# Mutating an antibody Fv against an archaeal DUF5611 protein

The target is a DUF5611 domain-containing protein from Archaea, possibly a single domain of it. The site combines strands near its N-terminus, a central loop and neighbouring helices.

Target sequence: MWDLMQEYDIRRGHHKNIEGDRLPELVREIFGKVNQMDDGFLETSFGALDMLRIKPQDKKVILVDTKMNPGVDEATAGDTIRKYNEFLQRATGFSAKERSKRIQKKAKEGAQ

Starting Fv: VH: EVTLKESGPALVKPTQTLTLTCTFSGFSLDTPVVMVGWIRQPPGKALEWLANIIFMDGIVYNPSLKNRLTISKDTSKNQVVLTMTNMDPVDTATYYCARTYAGKDVVWGQGTMVTVSS VL: DIQMTQSPSSLSASVGDRVTITCLASEDISKYLAWYQQKPGKAPKLLIYAASTLQSGVPSRFSGSGSGTDYTLTISSLQPEDFATYYCQQLYSTPWTFGGGTKVEIK

Structure prediction before any mutation:
Amino acid sequence: MWDLMQEYDIRRGHHKNIEGDRLPELVREIFGKVNQMDDGFLETSFGALDMLRIKPQDKKVILVDTKMNPGVDEATAGDTIRKYNEFLQRATGFSAKERSKRIQKKAKEGAQ
Amino acid sequence: EVTLKESGPALVKPTQTLTLTCTFSGFSLDTPVVMVGWIRQPPGKALEWLANIIFMDGIVYNPSLKNRLTISKDTSKNQVVLTMTNMDPVDTATYYCARTYAGKDVVWGQGTMVTVSS
Amino acid sequence: DIQMTQSPSSLSASVGDRVTITCLASEDISKYLAWYQQKPGKAPKLLIYAASTLQSGVPSRFSGSGSGTDYTLTISSLQPEDFATYYCQQLYSTPWTFGGGTKVEIK
Repeated sequence: MWDLMQEYDIRRGHHKNIEGDRLPELVREIFGKVNQMDDGFLETSFGALDMLRIKPQDKKVILVDTKMNPGVDEATAGDTIRKYNEFLQRATGFSAKERSKRIQKKAKEGAQ
Repeated sequence: EVTLKESGPALVKPTQTLTLTCTFSGFSLDTPVVMVGWIRQPPGKALEWLANIIFMDGIVYNPSLKNRLTISKDTSKNQVVLTMTNMDPVDTATYYCARTYAGKDVVWGQGTMVTVSS
Repeated sequence: DIQMTQSPSSLSASVGDRVTITCLASEDISKYLAWYQQKPGKAPKLLIYAASTLQSGVPSRFSGSGSGTDYTLTISSLQPEDFATYYCQQLYSTPWTFGGGTKVEIK
């Protein structure tokens, strides 16, 4: 397991979008395939992502781990980023801009 | 042309907080799959990775230093900032920022030497 | 943490020699490995990424190979400008660790 997973906040009330089979169905819809792993993570790959691992931590946070393929062209990288952002927006209820602001805010608070 | 330049104090006292700024040109952090991070090298020793902003504004830290490091960005100024708390003489090193594009095309800044001494 | 054991720590060779530098990872890193060249007083320069792909502008005498835990940088015909310290770095899992370096001296 990766010690440096990204934690994404889930907007209040949006955890229902990933309950039960909804999260695996969303992953399959956006990325085309999904595997359920023994450690509770869903795992897939797409475009520039050799590995994408996803697990709800609780009603407020989803864990996401990634591994990027350095050998893809710019068009593939761009398509991957669009799909990743679509997935996270539908799963969490936050846009890419909102997620970036929340990440930076937490980083600055942690430096206290 | 891609360039990066590190700036910050050359001398820091033990226990103080170090703040380093990487100012760059020739790319934007809004460019897909661009990553910017920090690496240090103590005099005569090997390189040590510290932290990165990765694609889609993810943040990763070296776990051995995680509670001492903060990395942030200011896209409007083309800057990435590293803060490292509780400096110690063993942290004396040249500090580099580096940009990676799609996991390749790594470009390093010239580095800035930081000495930690009483 | 994945440890990168780089060998040798130093070597001396003549212009025209074939030079081989190795990195051993403590676990499988699936070719997520880069090679850097660093000259005294300068920042490192990327030579090879993804274990075997030559960075643009790097002379073809440099090559990389390997898989799993064992990786090799080869300089097919050493040139005077290749005097430098060489580092590998794994990019498979954080912390993205470097090898200890190999100093290449030219006679």

Every structure and outcome here is inferred from computational prediction, with nothing measured. Antibody residues are marked VH or VL and numbered sequentially along each chain; unmarked residues belong to the target. Each mutant is compared with the parent sequence, the best design so far.

## VH Ala102→Arg

Q: Should VH Ala102→Arg, in CDR-H3, be avoided?

A: Not necessarily; it is predicted to be neutral. Alanine only grazes Asn69 and Pro70, whereas arginine hydrogen-bonds to the backbone of Gly71 and Val72. The pose shifts, gaining contacts with Trp2 but losing a hydrogen bond to Gln6, so the effects may cancel. The parent sequence stays.

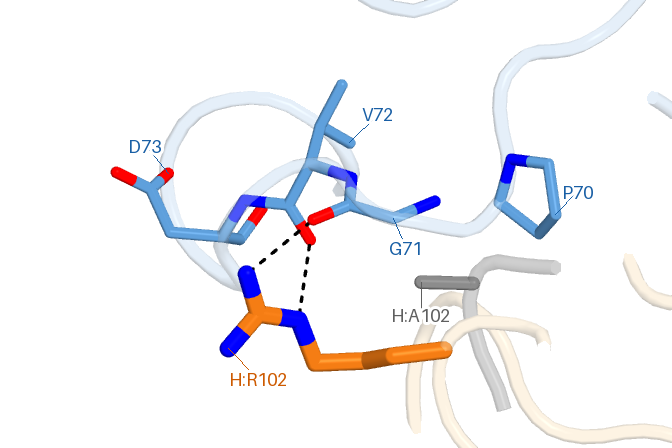
VH Ala102→Arg beside Pro70, Gly71 and Val72, with the old side chain gray, the new one orange and target residues blue. These views use one predicted model apiece and draw its polar contacts as dashes; the text follows the consensus of the predictions, so the two can differ.

## VH Val60→Tyr

Q: Is VH Val60→Tyr, in CDR-H2, positive, negative or null for affinity?

A: Strongly negative, by prediction. Valine rests against Leu4, and with tyrosine the Fv has no reliable placement. The ring may be too bulky here.

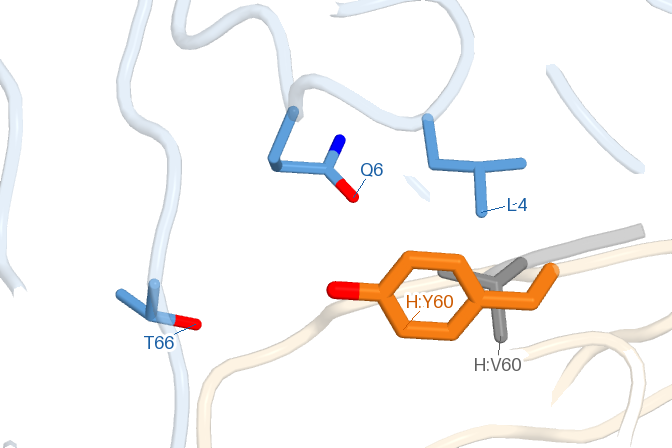
VH Val60→Tyr near Leu4, Gln6 and Thr66.

## VH Asp57→Leu/VL Tyr92→Val

Q: Does VH Asp57→Leu/VL Tyr92→Val compromise binding?

A: Yes, predicted binding is severely compromised. The CDR-H2 aspartate hydrogen-bonds to Ser100, while the CDR-L3 tyrosine meets Lys67 through packing and a backbone hydrogen bond. The mutant gives no dependable pose, and this pair alone cannot apportion the blame.

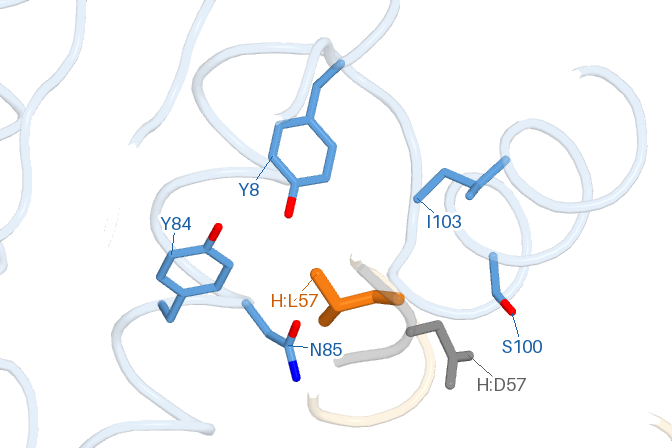
VH Asp57→Leu laid onto the earlier pose, near Tyr84, Ser100 and Ile103.

## VH Ile54→Val

Q: Would the Fv bind better or worse after VH Ile54→Val?

A: Neither; predicted binding is similar. This CDR-H2 isoleucine only brushes Gln6 and valine makes no lasting contact, so the missing carbon probably contributes little. The mutation is not kept.

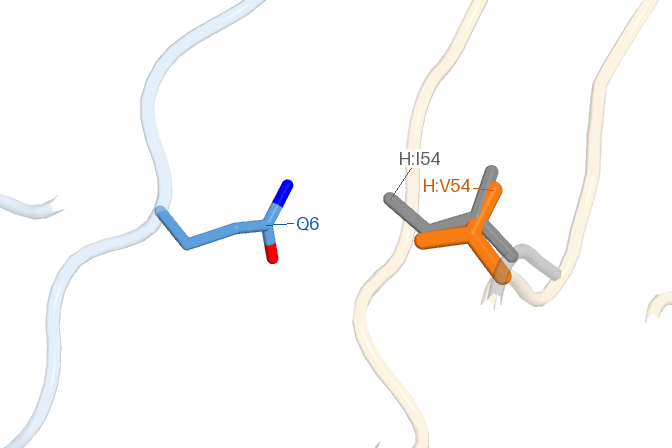
VH Ile54→Val beside Gln6.

## VH Val60→Thr

Q: Should I expect VH Val60→Thr to leave binding intact, or change it?

A: Expect a large change for the worse, with no trustworthy pose. Threonine is about valine's size but swaps a methyl for a hydroxyl. Together with the tyrosine result, this suggests that the spot beside Leu4 prefers something both compact and nonpolar.

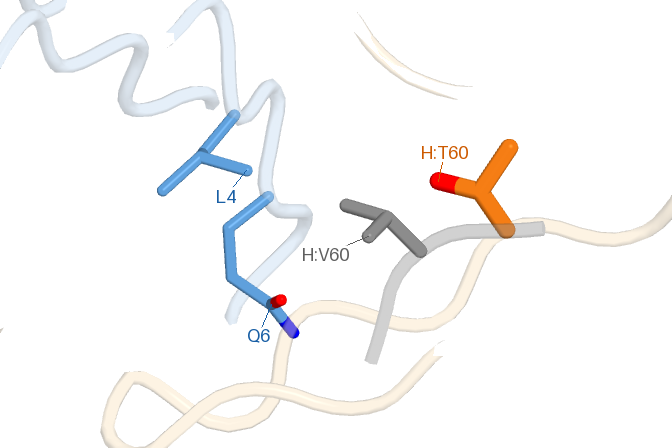
VH Val60→Thr near Leu4 and Gln6.

## VH Asp57→Thr

Q: Should VH Asp57→Thr be avoided?

A: Yes, predicted binding drops sharply, and the pose becomes uncertain. Threonine can form hydrogen bonds, but it is branched and uncharged and may not reproduce aspartate's bond to Ser100.

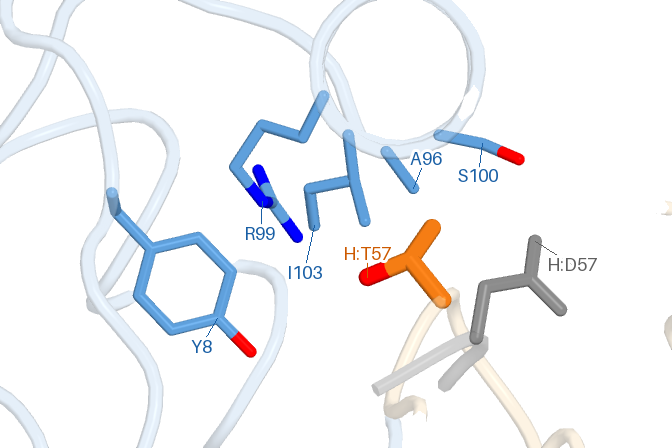
VH Asp57→Thr near Arg99, Ser100 and Ile103.

## VH Val33→Tyr/VH Asp57→Phe

Q: How does VH Val33→Tyr/VH Asp57→Phe rate for affinity: positive, negative or null?

A: Very negative, the prediction says, and no clear pose emerges. Large rings replace both the CDR-H1 valine against Ala77 and the aspartate bonded to Ser100. Crowding, the loss of that bond, or both could be responsible.

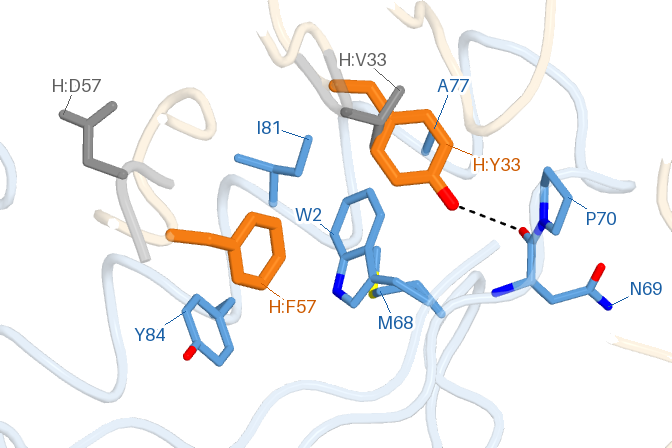
VH Val33→Tyr/VH Asp57→Phe with Met68, Ala77, Ile81 and Tyr84.

## VH Ile59→Thr/VL Tyr92→Leu

Q: Does VH Ile59→Thr/VL Tyr92→Leu compromise binding?

A: Yes, modelled binding suffers badly, leaving no credible pose. The CDR-H2 isoleucine lies against Ile103 and makes a backbone hydrogen bond to Gln6. Threonine offers less nonpolar surface, and leucine removes the ring beside Lys67; either could matter.

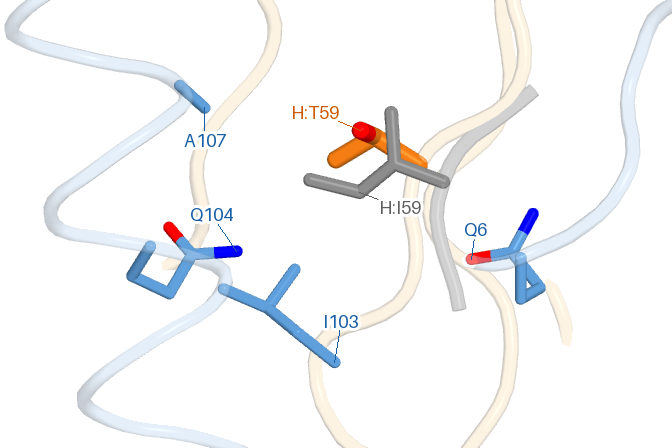
VH Ile59→Thr laid onto the earlier pose, near Gln6, Ile103 and Ala107.

## VH Asp57→Leu

Q: Would the Fv bind better or worse after VH Asp57→Leu alone?

A: Worse, as predicted. Leucine gives up Ser100 for packing against Ile81 and Tyr84 and a backbone hydrogen bond to Tyr8. Meanwhile VH Phe55 loses Thr66 and Met68, and VH Met56 loses Tyr84, so leucine seems to displace its neighbours. The drop is milder than with VL Tyr92→Val included, implying that mutation adds harm.

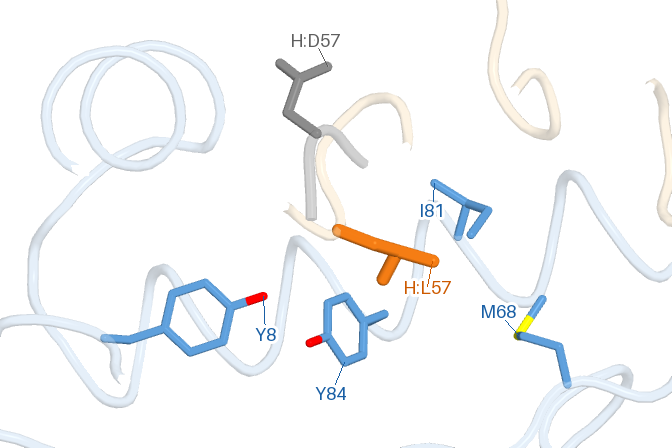
VH Asp57→Leu near Tyr8, Ile81 and Tyr84, with the old binder laid onto the new pose.

## VH Phe55→Trp

Q: Should I expect VH Phe55→Trp, in CDR-H2, to leave binding intact, or change it?

A: Expect a change for the better. Phenylalanine touches Thr66 and Met68; tryptophan keeps Met68 and trades Thr66 for Ile81. Its larger ring plausibly bridges the hydrophobic faces of strand and helix. This mutant becomes the parent sequence.

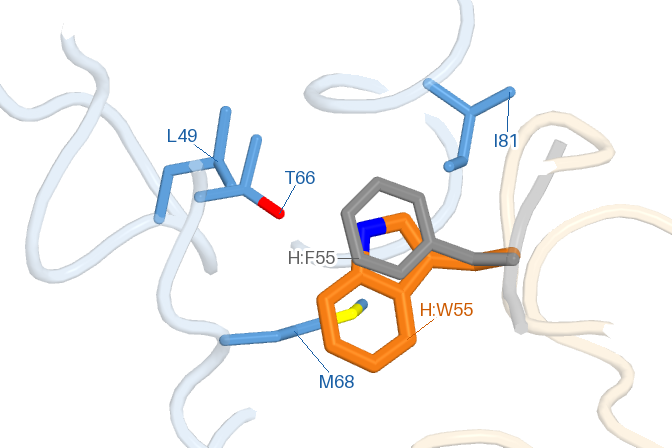
VH Phe55→Trp among Leu49, Thr66, Met68 and Ile81.

## VH Ile59→Met

Q: Should VH Ile59→Met be avoided in this parent sequence?

A: Yes, computed binding drops. Methionine keeps Ile103 and reaches Ala107, but the backbone hydrogen bond to Gln6 disappears and framework VH Ser72 leaves Lys108. Those losses apparently outweigh the gain.

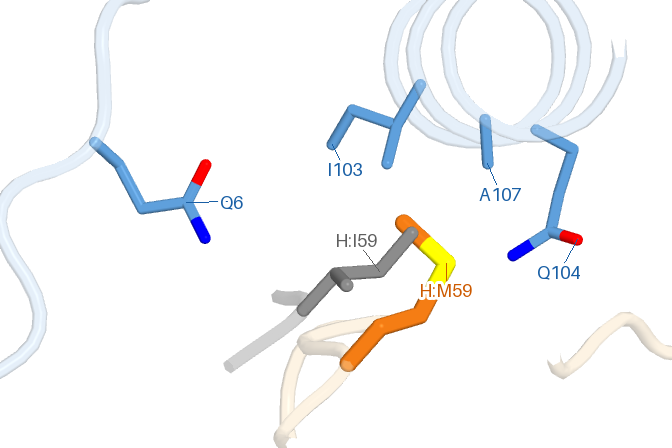
VH Ile59→Met near Gln6, Ile103 and Ala107.

## VH Tyr101→His/VH Lys104→His

Q: Is VH Tyr101→His/VH Lys104→His, in CDR-H3, positive, negative or null for affinity?

A: Negative, by prediction. VH His101 retains tyrosine's hydrogen bond to Glu74 but not its packing there. VH His104 settles against Pro70, which lysine only skims. The lost packing may be the cost, though neither mutation is tested alone.

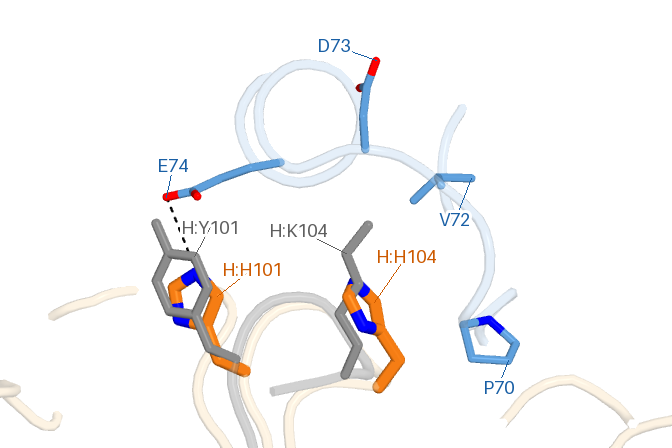
VH Tyr101→His/VH Lys104→His near Pro70, Val72 and Glu74.

## VL Tyr32→Phe

Q: Does VL Tyr32→Phe, in CDR-L1, compromise binding?

A: It doesn't; it strengthens predicted binding. Tyrosine hydrogen-bonds to Asp50 and contacts Lys67 and Pro70, whereas phenylalanine lies against Pro70 and Gly71. The pose shifts: VH Met35 and VH Ile54 gain Trp2 and VH Trp55 gains Pro70, while VH Ile59 loses its hold on Gln6 and Ile103, and VH Val60 leaves Leu4. Removing the hydroxyl may free the Fv to seat itself better. This mutant becomes the parent sequence.

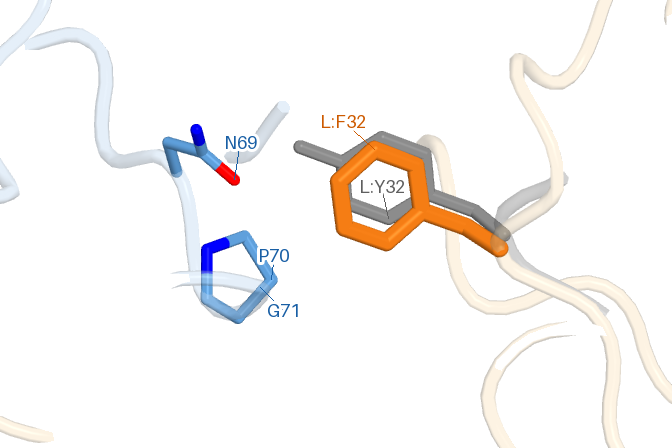
VL Tyr32→Phe near Asn69, Pro70 and Gly71, with the old binder laid onto the new pose.

## VH Val33→Asn

Q: Would the Fv bind better or worse after VH Val33→Asn?

A: Far worse in the prediction, with no settled pose. Valine suits the methyl group of Ala77, while a polar amide would probably shed water there without finding a partner.

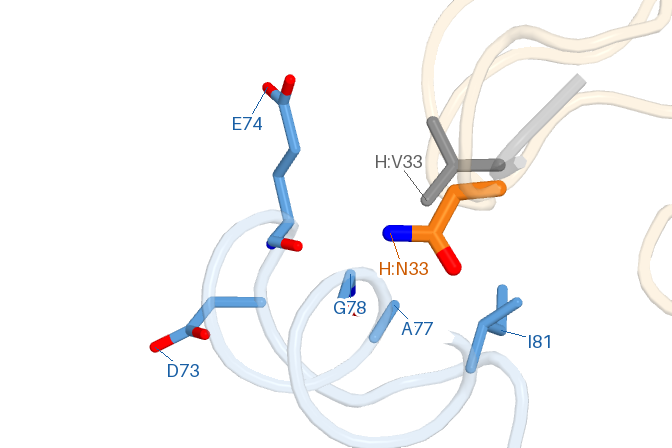
VH Val33→Asn laid onto the earlier pose, near Glu74, Ala77 and Ile81.

## VH Pro32→Leu/VH Ala102→Gly

Q: Should I expect VH Pro32→Leu/VH Ala102→Gly to leave binding intact, or change it?

A: Expect it to be much worse. In CDR-H1, proline sits against Ile81, which leucine hardly reaches. Glycine loses the contact alanine now makes with Glu74, and packing on Ala77 and Pro70 is lost elsewhere. A more flexible CDR-H3 may contribute, but the two effects are not separated.

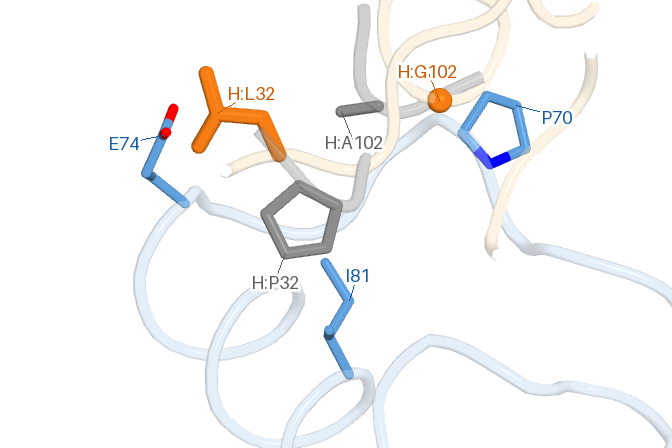
VH Pro32→Leu/VH Ala102→Gly near Pro70, Glu74 and Ile81, with the old binder laid onto the new pose.

## VH Pro32→Leu/VH Ile59→Met

Q: Should VH Pro32→Leu/VH Ile59→Met be avoided?

A: No, it boosts predicted binding. Leucine maintains the Ile81 contact, methionine presses against Ala107 where isoleucine only brushes it, and VH Asp57 gains Ile103. In the shifted pose, VH Ile59 has no Gln6 bond to lose, which may explain why methionine is now acceptable. Neither mutation earns sole credit, and both enter the parent sequence.

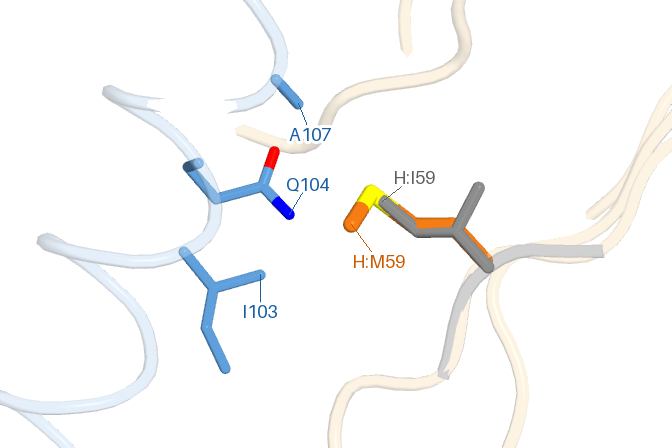
VH Ile59→Met near Ile103, Gln104 and Ala107.

## VH Val33→Asn beside VH Leu32

Q: In this parent sequence, is VH Val33→Asn positive, negative or null for affinity?

A: Strongly negative, as computed. Asparagine scarcely reaches valine's partner Ala77, and VH Trp55 loses Pro70, Ala77 and Ile81. The valine appears to support a wider hydrophobic cluster, and it stays.

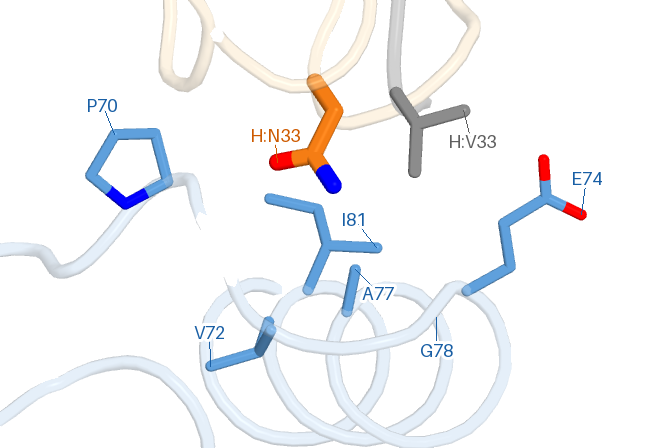
VH Val33→Asn near Pro70, Ala77 and Ile81.

## What this target wants

The best design carries VH Pro32→Leu/VH Phe55→Trp/VH Ile59→Met/VL Tyr32→Phe and is predicted to bind far better than the starting Fv.

Final Fv: VH: EVTLKESGPALVKPTQTLTLTCTFSGFSLDTLVVMVGWIRQPPGKALEWLANIIWMDGMVYNPSLKNRLTISKDTSKNQVVLTMTNMDPVDTATYYCARTYAGKDVVWGQGTMVTVSS VL: DIQMTQSPSSLSASVGDRVTITCLASEDISKFLAWYQQKPGKAPKLLIYAASTLQSGVPSRFSGSGSGTDYTLTISSLQPEDFATYYCQQLYSTPWTFGGGTKVEIK

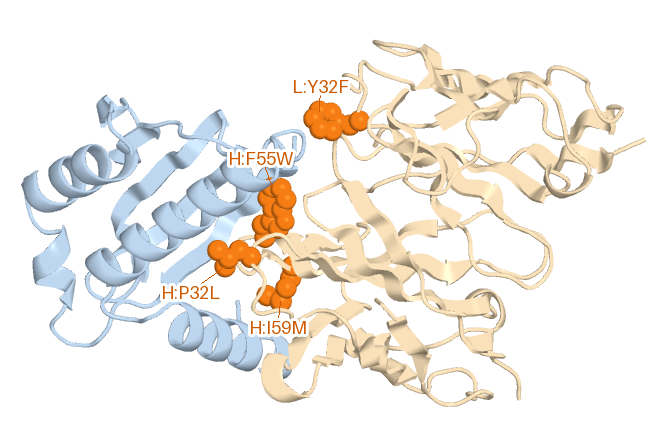
The final complex, with the target pale blue, the Fv pale orange and the changed side chains as orange spheres.

The predictions favor a hydrophobic core over Met68, Pro70, Ala77 and Ile81, built from a large aromatic, VH Trp55, and nonpolar VH Leu32, VH Val33 and VH Met56. Around it, VL Phe32 covers Pro70 and Gly71, VH Met35 and VL Trp96 meet Trp2, and VL Tyr92 holds Met1. VH Met59 reaches Ala107, though it is favored only alongside VH Leu32 and VL Phe32. Hydrogen bonds tie VH Asp57 to Ser100, VH Tyr101 to Glu74, VH Lys73 to Gln104 and VL Leu91 to Trp2.

The predictions disfavor a polar amide in place of VH Val33, every tested replacement of VH Asp57 and, at least in the starting pose, tyrosine or threonine in place of VH Val60. Shrinking VL Tyr92, VH Tyr101 or VH Ala102 also looks risky, although that evidence comes only from paired mutations.